The target is a type II toxin-antitoxin system PemK/MazF family toxin from Bacillaceae: MTKHTISSDYKLELGKVYTAFVVFGTNHTEGKRRPVIIFQNQENNKITAFQVSSKIDTPFNKKFGYKIKDWEETGLKKPSVANLHPKDLLELEASDLKVIVGELTDRDKVGLLEKYITVQKKIQRENEFER

Our starting design is an 82-residue minibinder: MTLREIVDELEGPTEDSGNLHFVLDDGTEIDFTYTLKGDTVTSTLTVTSEDDDVYDDATVPALVQLFASVVRRNLLALRRAQ

Predicted complex (target, then binder):
């Protein structure tokens, strides 16, 4: 049994949505601007964020993604899914965030965190099996 | 309880400070304290769990931020309605 205790002045950016330049591909010199959802602002000047995609119906995104319910209110232009798989979690600097899109509604923040916890449990079971 | 149910409970408080205890469906215990001063909530979240790889130094800060955000919005809305 483990205790985690966190004290906070609430100023964190959880659920804020920006466009960011995201590097991809085999050579890592190319990228695209994509919506990202801020997860944490870490002490080492790094920001963690989830990538957003409009590919809501892929098997991967159904398994590891959170389908955003209030995407239009948040400022996204299409139905969208947040990719919550830890292998795809972005580490960004503040300068990588380009344009603010908006912020997730409270119900989407709840849903995102519920799915994130489910994904974390799923990944841990897979890691124990695949050693 | 689910996180949704906890958030619904956090919409109930009317006082500027509180201490709330929740138990998640997976047995995880949550102690949440908050104090509203002006427009700012200061809060403490303590998570007691068998799954410390799930409730880790990434997840617990996200939970406290969500809870603080909900309480802040509701208390400030109450204060403006008065």
């Amino acid at each position: 049994m483990t205790k985690h205790t966190i004290s906070s002045d609430y100023k964190l950016e959880l659920g804020k949505v920006y466009t960011a330049f995201v590097v991809f591909g085999t050579n890592h010199t190319e990228g695209k601007r994509r919506p990202v959802i801020i997860f944490q602002n870490q002490e080492n000047n790094k920001i963690t964020a989830f990538q957003v995609s409009s590919k809501i119906d892929t098997p991967f995104n159904k398994k590891f993604g959170y389908k955003i319910k209030d995407w239009e209110e948040t400022g996204l232009k299409k139905p969208s899914v947040a990719n919550l798989h830890p292998k795809d979690l972005l580490e960004l600097e503040a300068s990588d965030l380009k344009v603010i899109v908006g912020e997730l509604t409270d119900r989407d923040k709840v849903g995102l965190l519920e799915k994130y916890i489910t994904v974390q449990k799923k990944i841990q079971r897979e890691n124990e099996f695949e050693r | 309880m689910t996180l949704r149910e906890i958030v619904d409970e956090l919409e109930g408080p009317t006082e500027d400070s509180g201490n709330l205890h929740f138990v998640l469906d997976d047995g995880t215990e949550i102690d949440f304290t908050y104090t509203l001063k002006g427009d700012t909530v200061t809060s403490t979240l303590t998570v007691t769990s068998e799954d410390d790889d799930v409730y880790d130094d990434a997840t617990v800060p996200a939970l406290v931020q969500l809870f603080a955000s909900v309480v802040r919005r509701n208390l400030l809305a109450l204060r403006r309605a008065q």

The site has two parts. The binder's third strand pairs with the target's N-terminal stretch, T2 to S8, while its two helices and nearby loops meet a target helix running from D106 to Q124. Every structure here, and every effect on binding, is predicted by computation rather than measured. We compare each mutant with the incumbent, the best design so far.

We begin with L3I and R73H. The binder's L3, in its first helix, rests on the target's L113 and E114, and R73, in its second helix, forms a salt bridge with the target's D106. The predicted effect is negative. I3 keeps only E114, and H73 makes no lasting contact. Losing either the hydrophobic contact or the charge pair could be responsible.

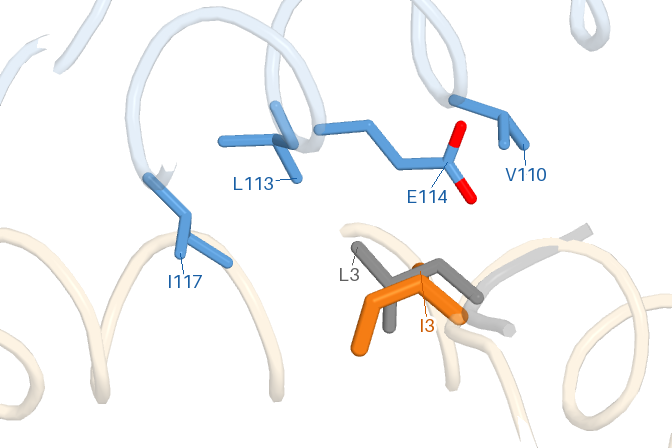
L3I beside the target's V110, L113, E114 and I117, with the old side chain gray, the new one orange and target residues blue. In every panel, a dashed line is a polar contact in that particular model; only those that persist from model to model count as bonds in the text.

Next come T44S, D53Y and V54L. On the pairing strand, T44 hydrogen-bonds to the target's S7. In the following loop, D53 grazes the target's Q120 and Q124, and V54 lies against I117, Q120 and K121. This mutant is less likely to bind, by the model. Y53 settles on Q124 and L54 keeps valine's partners, but S44 drops its hydrogen bond. A weakened strand is one possible explanation.

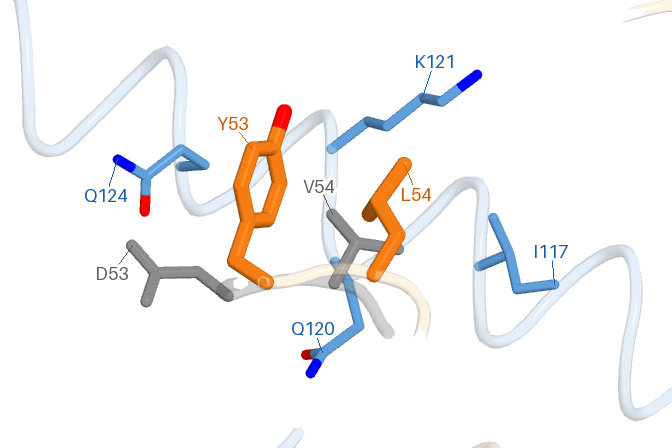
V54L and D53Y with the target's I117, Q120, K121 and Q124.

Y55W changes a loop residue that leans on the target's I117 and hydrogen-bonds through its backbone to the target's H4. The edit is computed to be unfavorable. Tryptophan still reaches I117, but the bond to H4 is gone, so the larger ring may displace the loop.

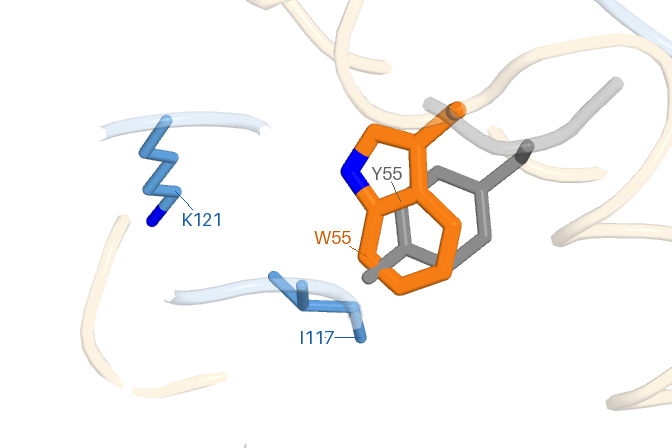
Y55W near the target's I117 and K121.

Now take S49I with P61T. The binder's S49 pairs backbone to backbone with the target's T2, and P61, in the second helix, sits on the target's I6. The predicted effect is about neutral, and the incumbent stays. I49 preserves the pairing, which needs no particular side-chain atom, while T61 contacts the target's Q40 instead of I6.

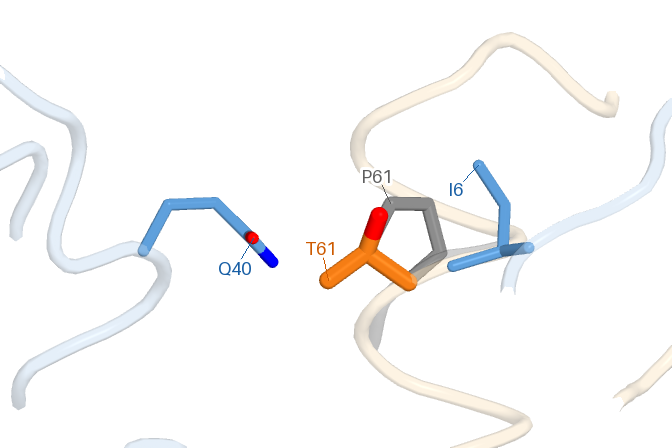
P61T with the target's I6 and Q40.

L66Q alters a second-helix leucine nestled against the target's K109, V110 and L113. By the model, binding becomes far less likely. Glutamine retains only K109, and the binder's A62 also loses L113. A polar amide is probably a poor cover for this hydrophobic patch.

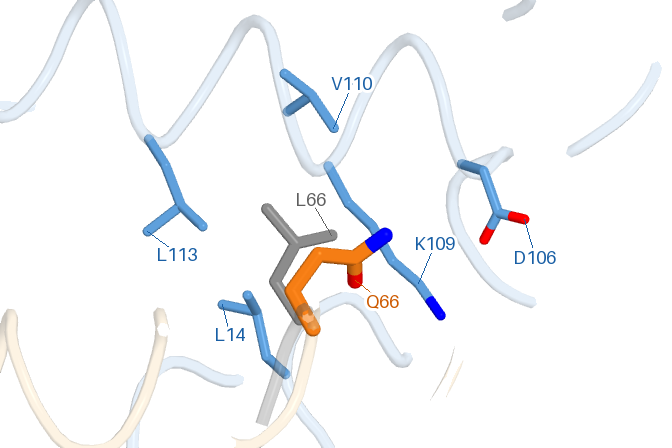
L66Q among the target's L14, D106, K109, V110 and L113.

Near the start of that helix, T59A shortens a residue that touches the target's I117. The predicted effect is negative. Alanine contacts the target's Y116 instead, which suggests that threonine's small, branched side chain is a better fit against I117.

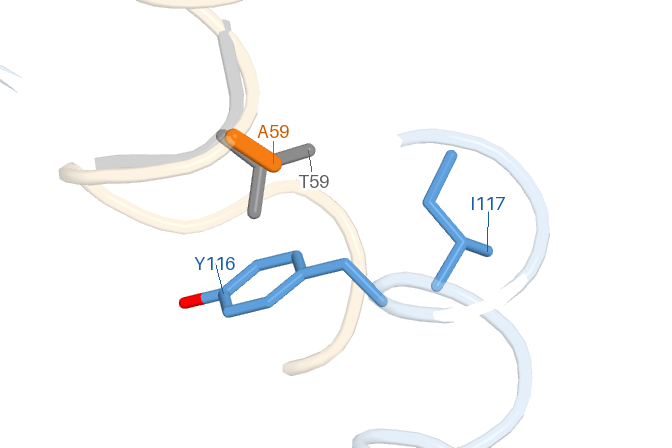
T59A beside the target's Y116 and I117.

The next mutant combines S43D, Y55D and D56N. The binder's S43 pairs with the backbone of the target's S8, Y55 engages the target's H4 and I117, and its loop neighbor D56 just brushes H4 and Q120. Together they are computed to be strongly unfavorable. D43 still pairs and N56 still brushes H4, but D55 loses both of tyrosine's partners. Removing the aromatic ring is a plausible cause, though it is not tested alone.

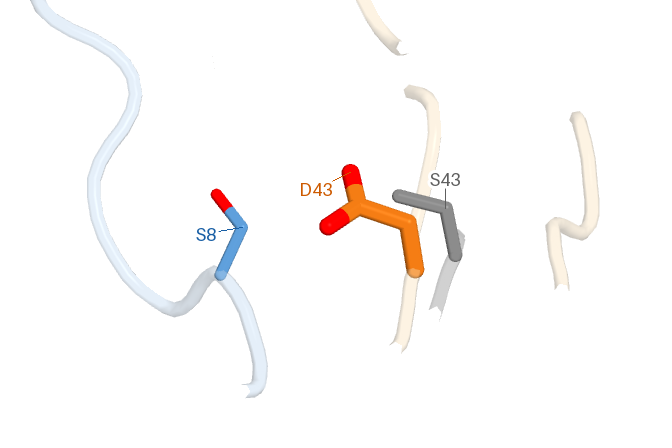
S43D next to the target's S8.

With L66D we return to the leucine on the target's K109, V110 and L113. The predicted effect is strongly negative. No reliable bound arrangement emerges, so we cannot read off new contacts. Burying a charge against V110 and L113 should be costly, in keeping with the glutamine result.

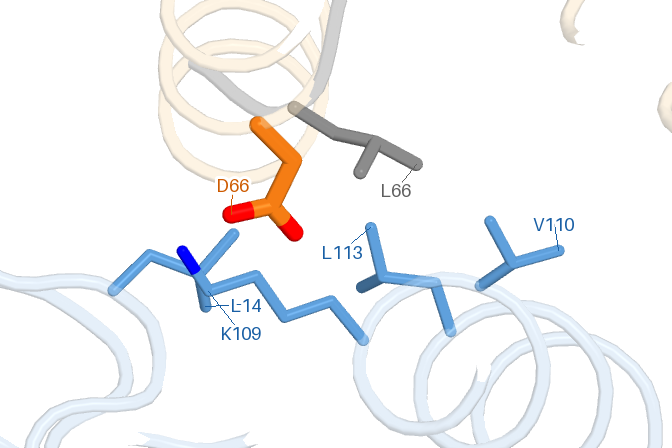
L66D laid onto the incumbent's pose, with the target's L14, K109, V110 and L113.

Consider D26S, T44F and L45K. The binder's loop residue D26 forms a salt bridge with the target's K121, T44 hydrogen-bonds to the target's S7, and L45 pairs with the backbone of the target's I6. The model makes this mutant much less likely to bind. The binder shifts: F44 lands on the target's H4, K45 loses the pairing, and S26 hardly reaches K121. Disturbing the strand and the salt bridge together probably does the damage.

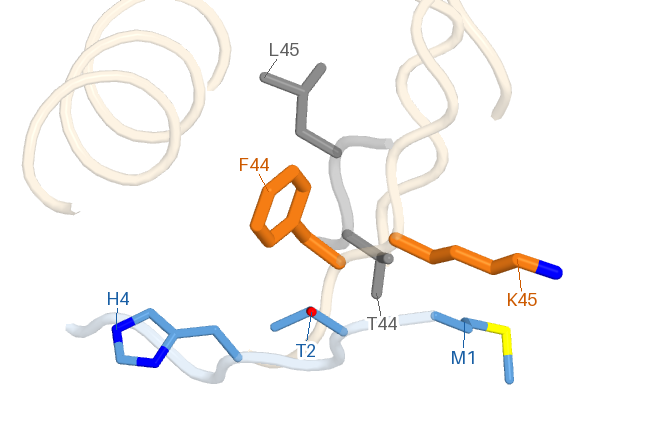
T44F and L45K with the target's M1, T2 and H4, the old binder laid onto the new pose.

Then we have L3Y, L45M and D52M. L3 lies on the target's L113 and E114, L45 pairs with the target's I6, and the loop residue D52 hydrogen-bonds to the target's T2. The combination is computed to be unfavorable. Y3 trades L113 for I117, and M52 touches the target's M1 and T2 without a hydrogen bond. M45 now pairs with the target's H4, and the binder's S43 lets go of S8, so the strand may have slipped out of register.

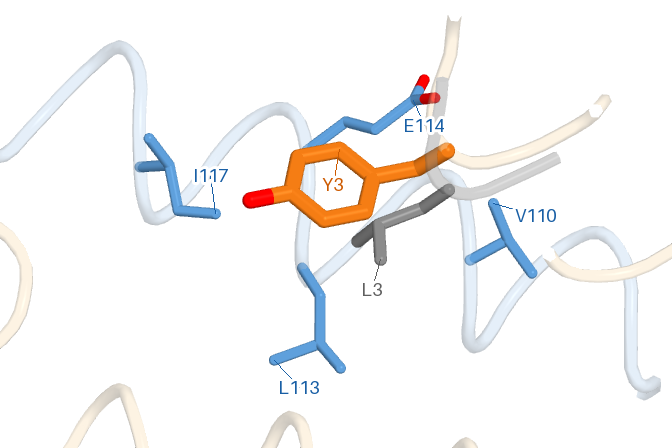
L3Y with the target's V110, L113, E114 and I117.

P61A replaces the helix proline that sits on the target's I6. The predicted effect is positive, and this mutant becomes the incumbent. Alanine only skims the target's I6 and Q40, while the binder's L3 moves from L113 to V110. The contacts don't explain the gain. Perhaps it comes from the helix itself, which alanine favors more than either proline or threonine does.

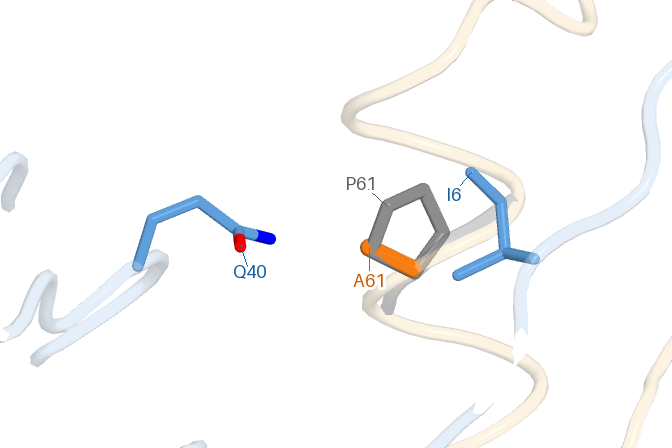
P61A near the target's I6 and Q40.

On that background we try L3H and D53T. L3 now touches the target's V110 and E114, and D53 rests on the target's Q124. Binding is far less likely, by the model. H3 hydrogen-bonds to E114 and T53 to Q124, but the binder's R4 loses V110 and E114. The new polar bonds may not make up for a reseated first helix.

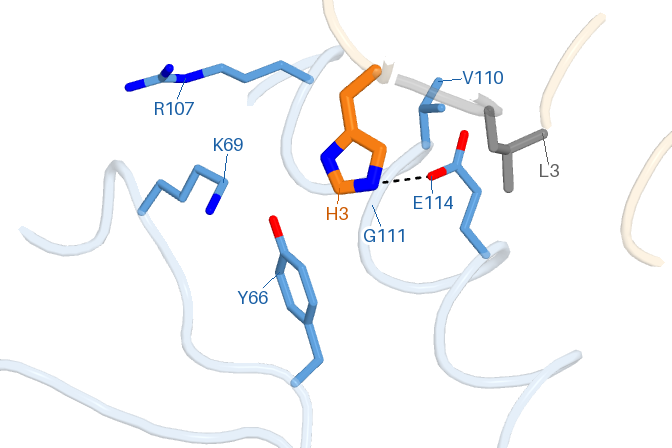
L3H with the target's Y66, K69, R107, V110, G111 and E114, the old binder laid onto the new pose.

D51N and V64A come as a pair. D51, in the loop after the pairing strand, has no stable partner, while V64, in the second helix, touches the target's I6 and S8. The pair is computed to be favorable, and both edits join the incumbent. N51 hydrogen-bonds to the target's Q124, A64 keeps I6, and the binder's Q65 gains a bond to the backbone of the target's L14. The new amide could be helping, or the smaller side chain could let the helix settle.

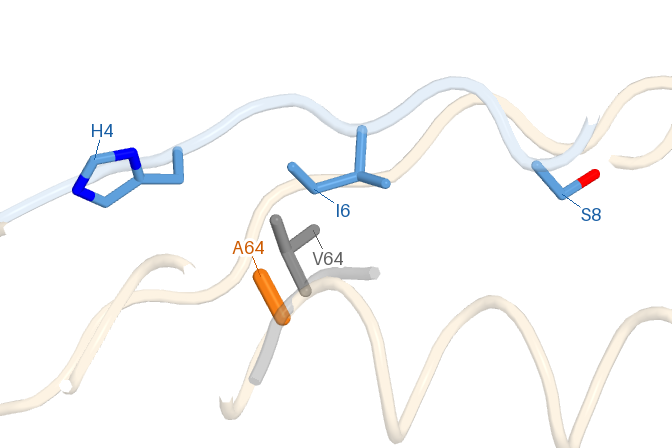
V64A beside the target's H4, I6 and S8.

T59R puts a long, charged side chain where threonine meets the target's I117. The predicted effect is negative, and large. Arginine lies along the target's Y116 and Q120 instead, and the binder's D26 and N51 lose their bonds to K121 and Q124. Like alanine, it gives up I117, and its bulk probably disturbs the surrounding contacts too.

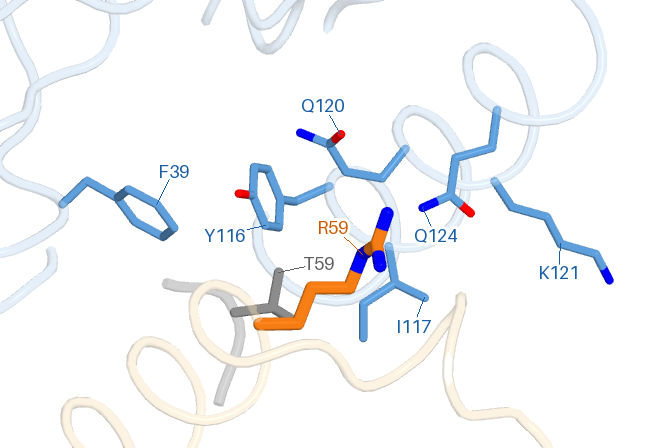
T59R among the target's F39, Y116, I117, Q120, K121 and Q124.

D56M changes a loop residue with no persistent target contact in the incumbent. It is computed to be highly unfavorable. Methionine reaches the target's H4, but the binder's V54 comes off Q120 and K121, and N51 loses Q124. Aspartate, sitting just before the second helix, may cap that helix and hold the loop in shape.

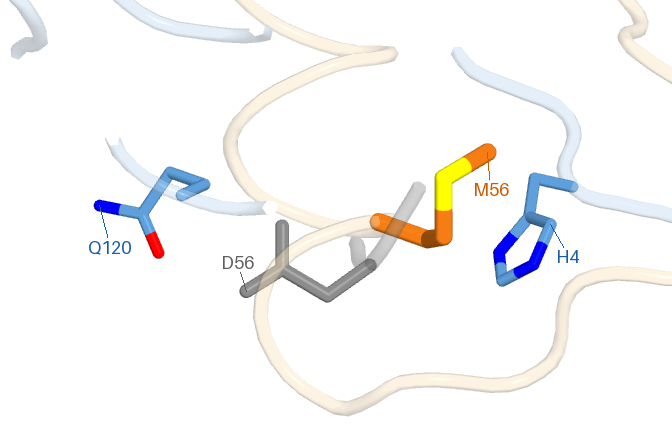
D56M with the target's H4 and Q120.

R72Q, late in the second helix, also replaces a residue without a regular partner. The model finds binding about as likely as before, so we keep the incumbent. Glutamine only grazes the target's Y10, suggesting that this position lies at the fringe of the interface.

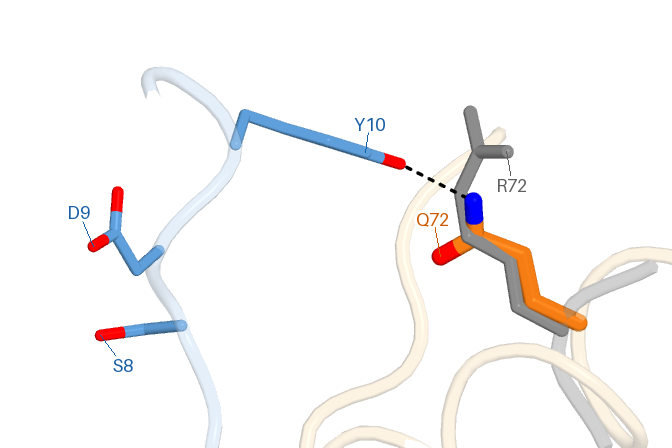
R72Q near the target's S8, D9 and Y10.

Now L3H appears with V60L. L3 touches the target's V110 and E114, and V60, in the second helix, rests on the target's H4. The predicted effect is sharply negative. H3 contacts the target's V110 and G111, L60 loses H4, and the binder's A58 leaves the target's F39. Histidine at position 3 is a recurring suspect, although the longer leucine may also fit poorly.

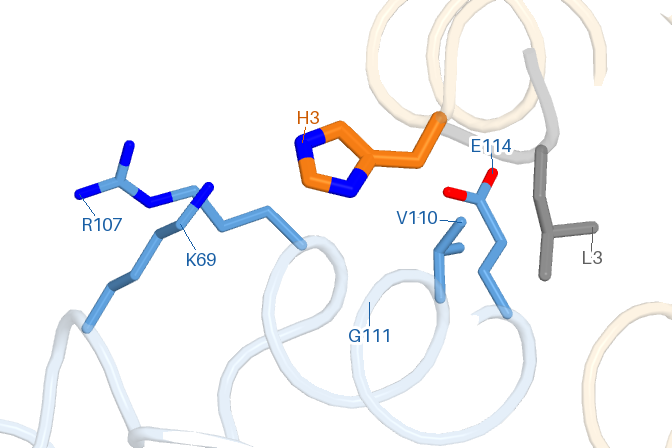
L3H with the target's K69, R107, V110, G111 and E114, the old binder laid onto the new pose.

Another mutant carries R4M, V54I and R72S. In the first helix, R4 lies on the target's V110. V54 touches the target's Q120 and K121, and R72 has no lasting contact. The computed effect is essentially nil, and the incumbent stands. M4 keeps V110 and adds the target's R107, I54 adds Q124, and S72 skims S8. The nonpolar contacts seem to survive these substitutions, with no net gain from the additions.

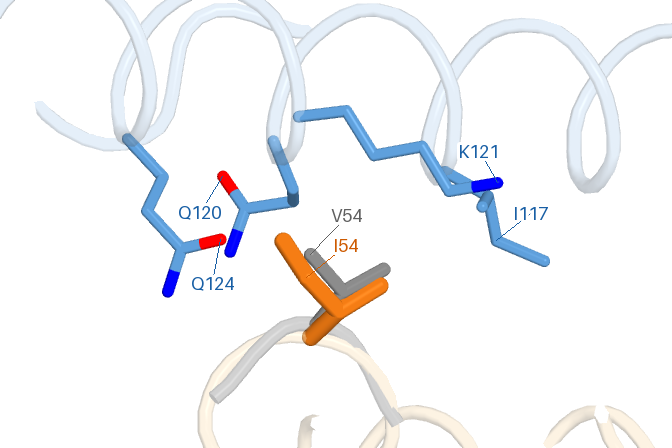
V54I with the target's I117, Q120, K121 and Q124.

We turn to E29R, Q65D and S69T. E29, on the binder's second strand, has no steady partner. In the second helix, Q65 touches the target's Y10 and L14 and hydrogen-bonds to the L14 backbone, while S69 brushes the target's K109. This mutant is more likely to bind, by the model, and becomes the incumbent. D65 lies against the target's L12 and L14 and bonds to the backbone of both E13 and L14. R29 and T69 touch the target only lightly. A carboxylate suits exposed backbone NH groups, making D65 the likeliest contributor, though no mutant isolates it.

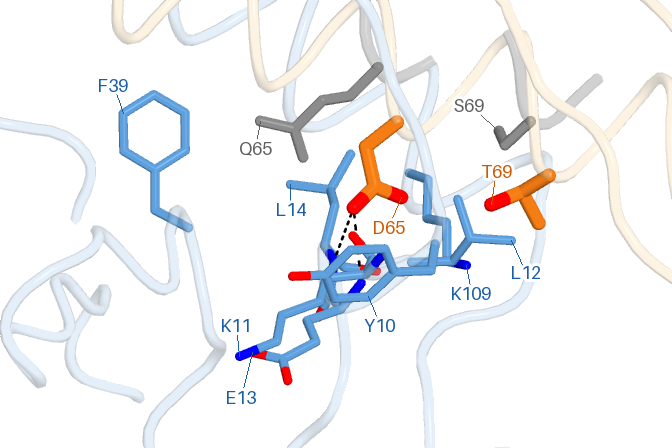
Q65D and S69T among the target's Y10, K11, L12, E13, L14, F39 and K109.

The best design overall carries E29R, D51N, P61A, V64A, Q65D and S69T. It has a confidently modelled interface and is predicted to be far more likely to bind than the starting design.

Its sequence is: MTLREIVDELEGPTEDSGNLHFVLDDGTRIDFTYTLKGDTVTSTLTVTSENDDVYDDATVAALADLFATVVRRNLLALRRAQ

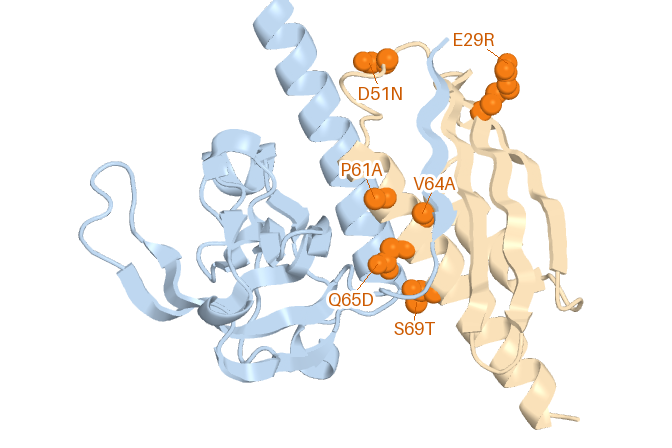
The final complex, with the target pale blue, the binder pale orange and side chains that differ from the start as orange spheres.

So what does this target want? The predictions favor a strand, binder positions 43 to 49, paired in register with the target's T2 to S8. Against the target's helix, they favor leucine at 66 to cover V110 and L113, with threonine at 59 and tyrosine at 55 on I117. Aspartate at 56 seems to support the loop, and alanine is preferred at 61.

From combined edits, and so less certainly, they favor leucine at 3, threonine at 44, asparagine at 51, alanine at 64 and aspartate at 65 for the target's E13 and L14 backbone. The same caution applies to keeping the salt bridges from the binder's D26 and R73 to the target's K121 and D106. Position 72 appears tolerant.

The predictions argue against polar or charged side chains at 66, alanine or arginine at 59, tryptophan at 55, methionine at 56, and probably histidine at 3. Here a new contact is often a poor trade if it unseats the ones around it.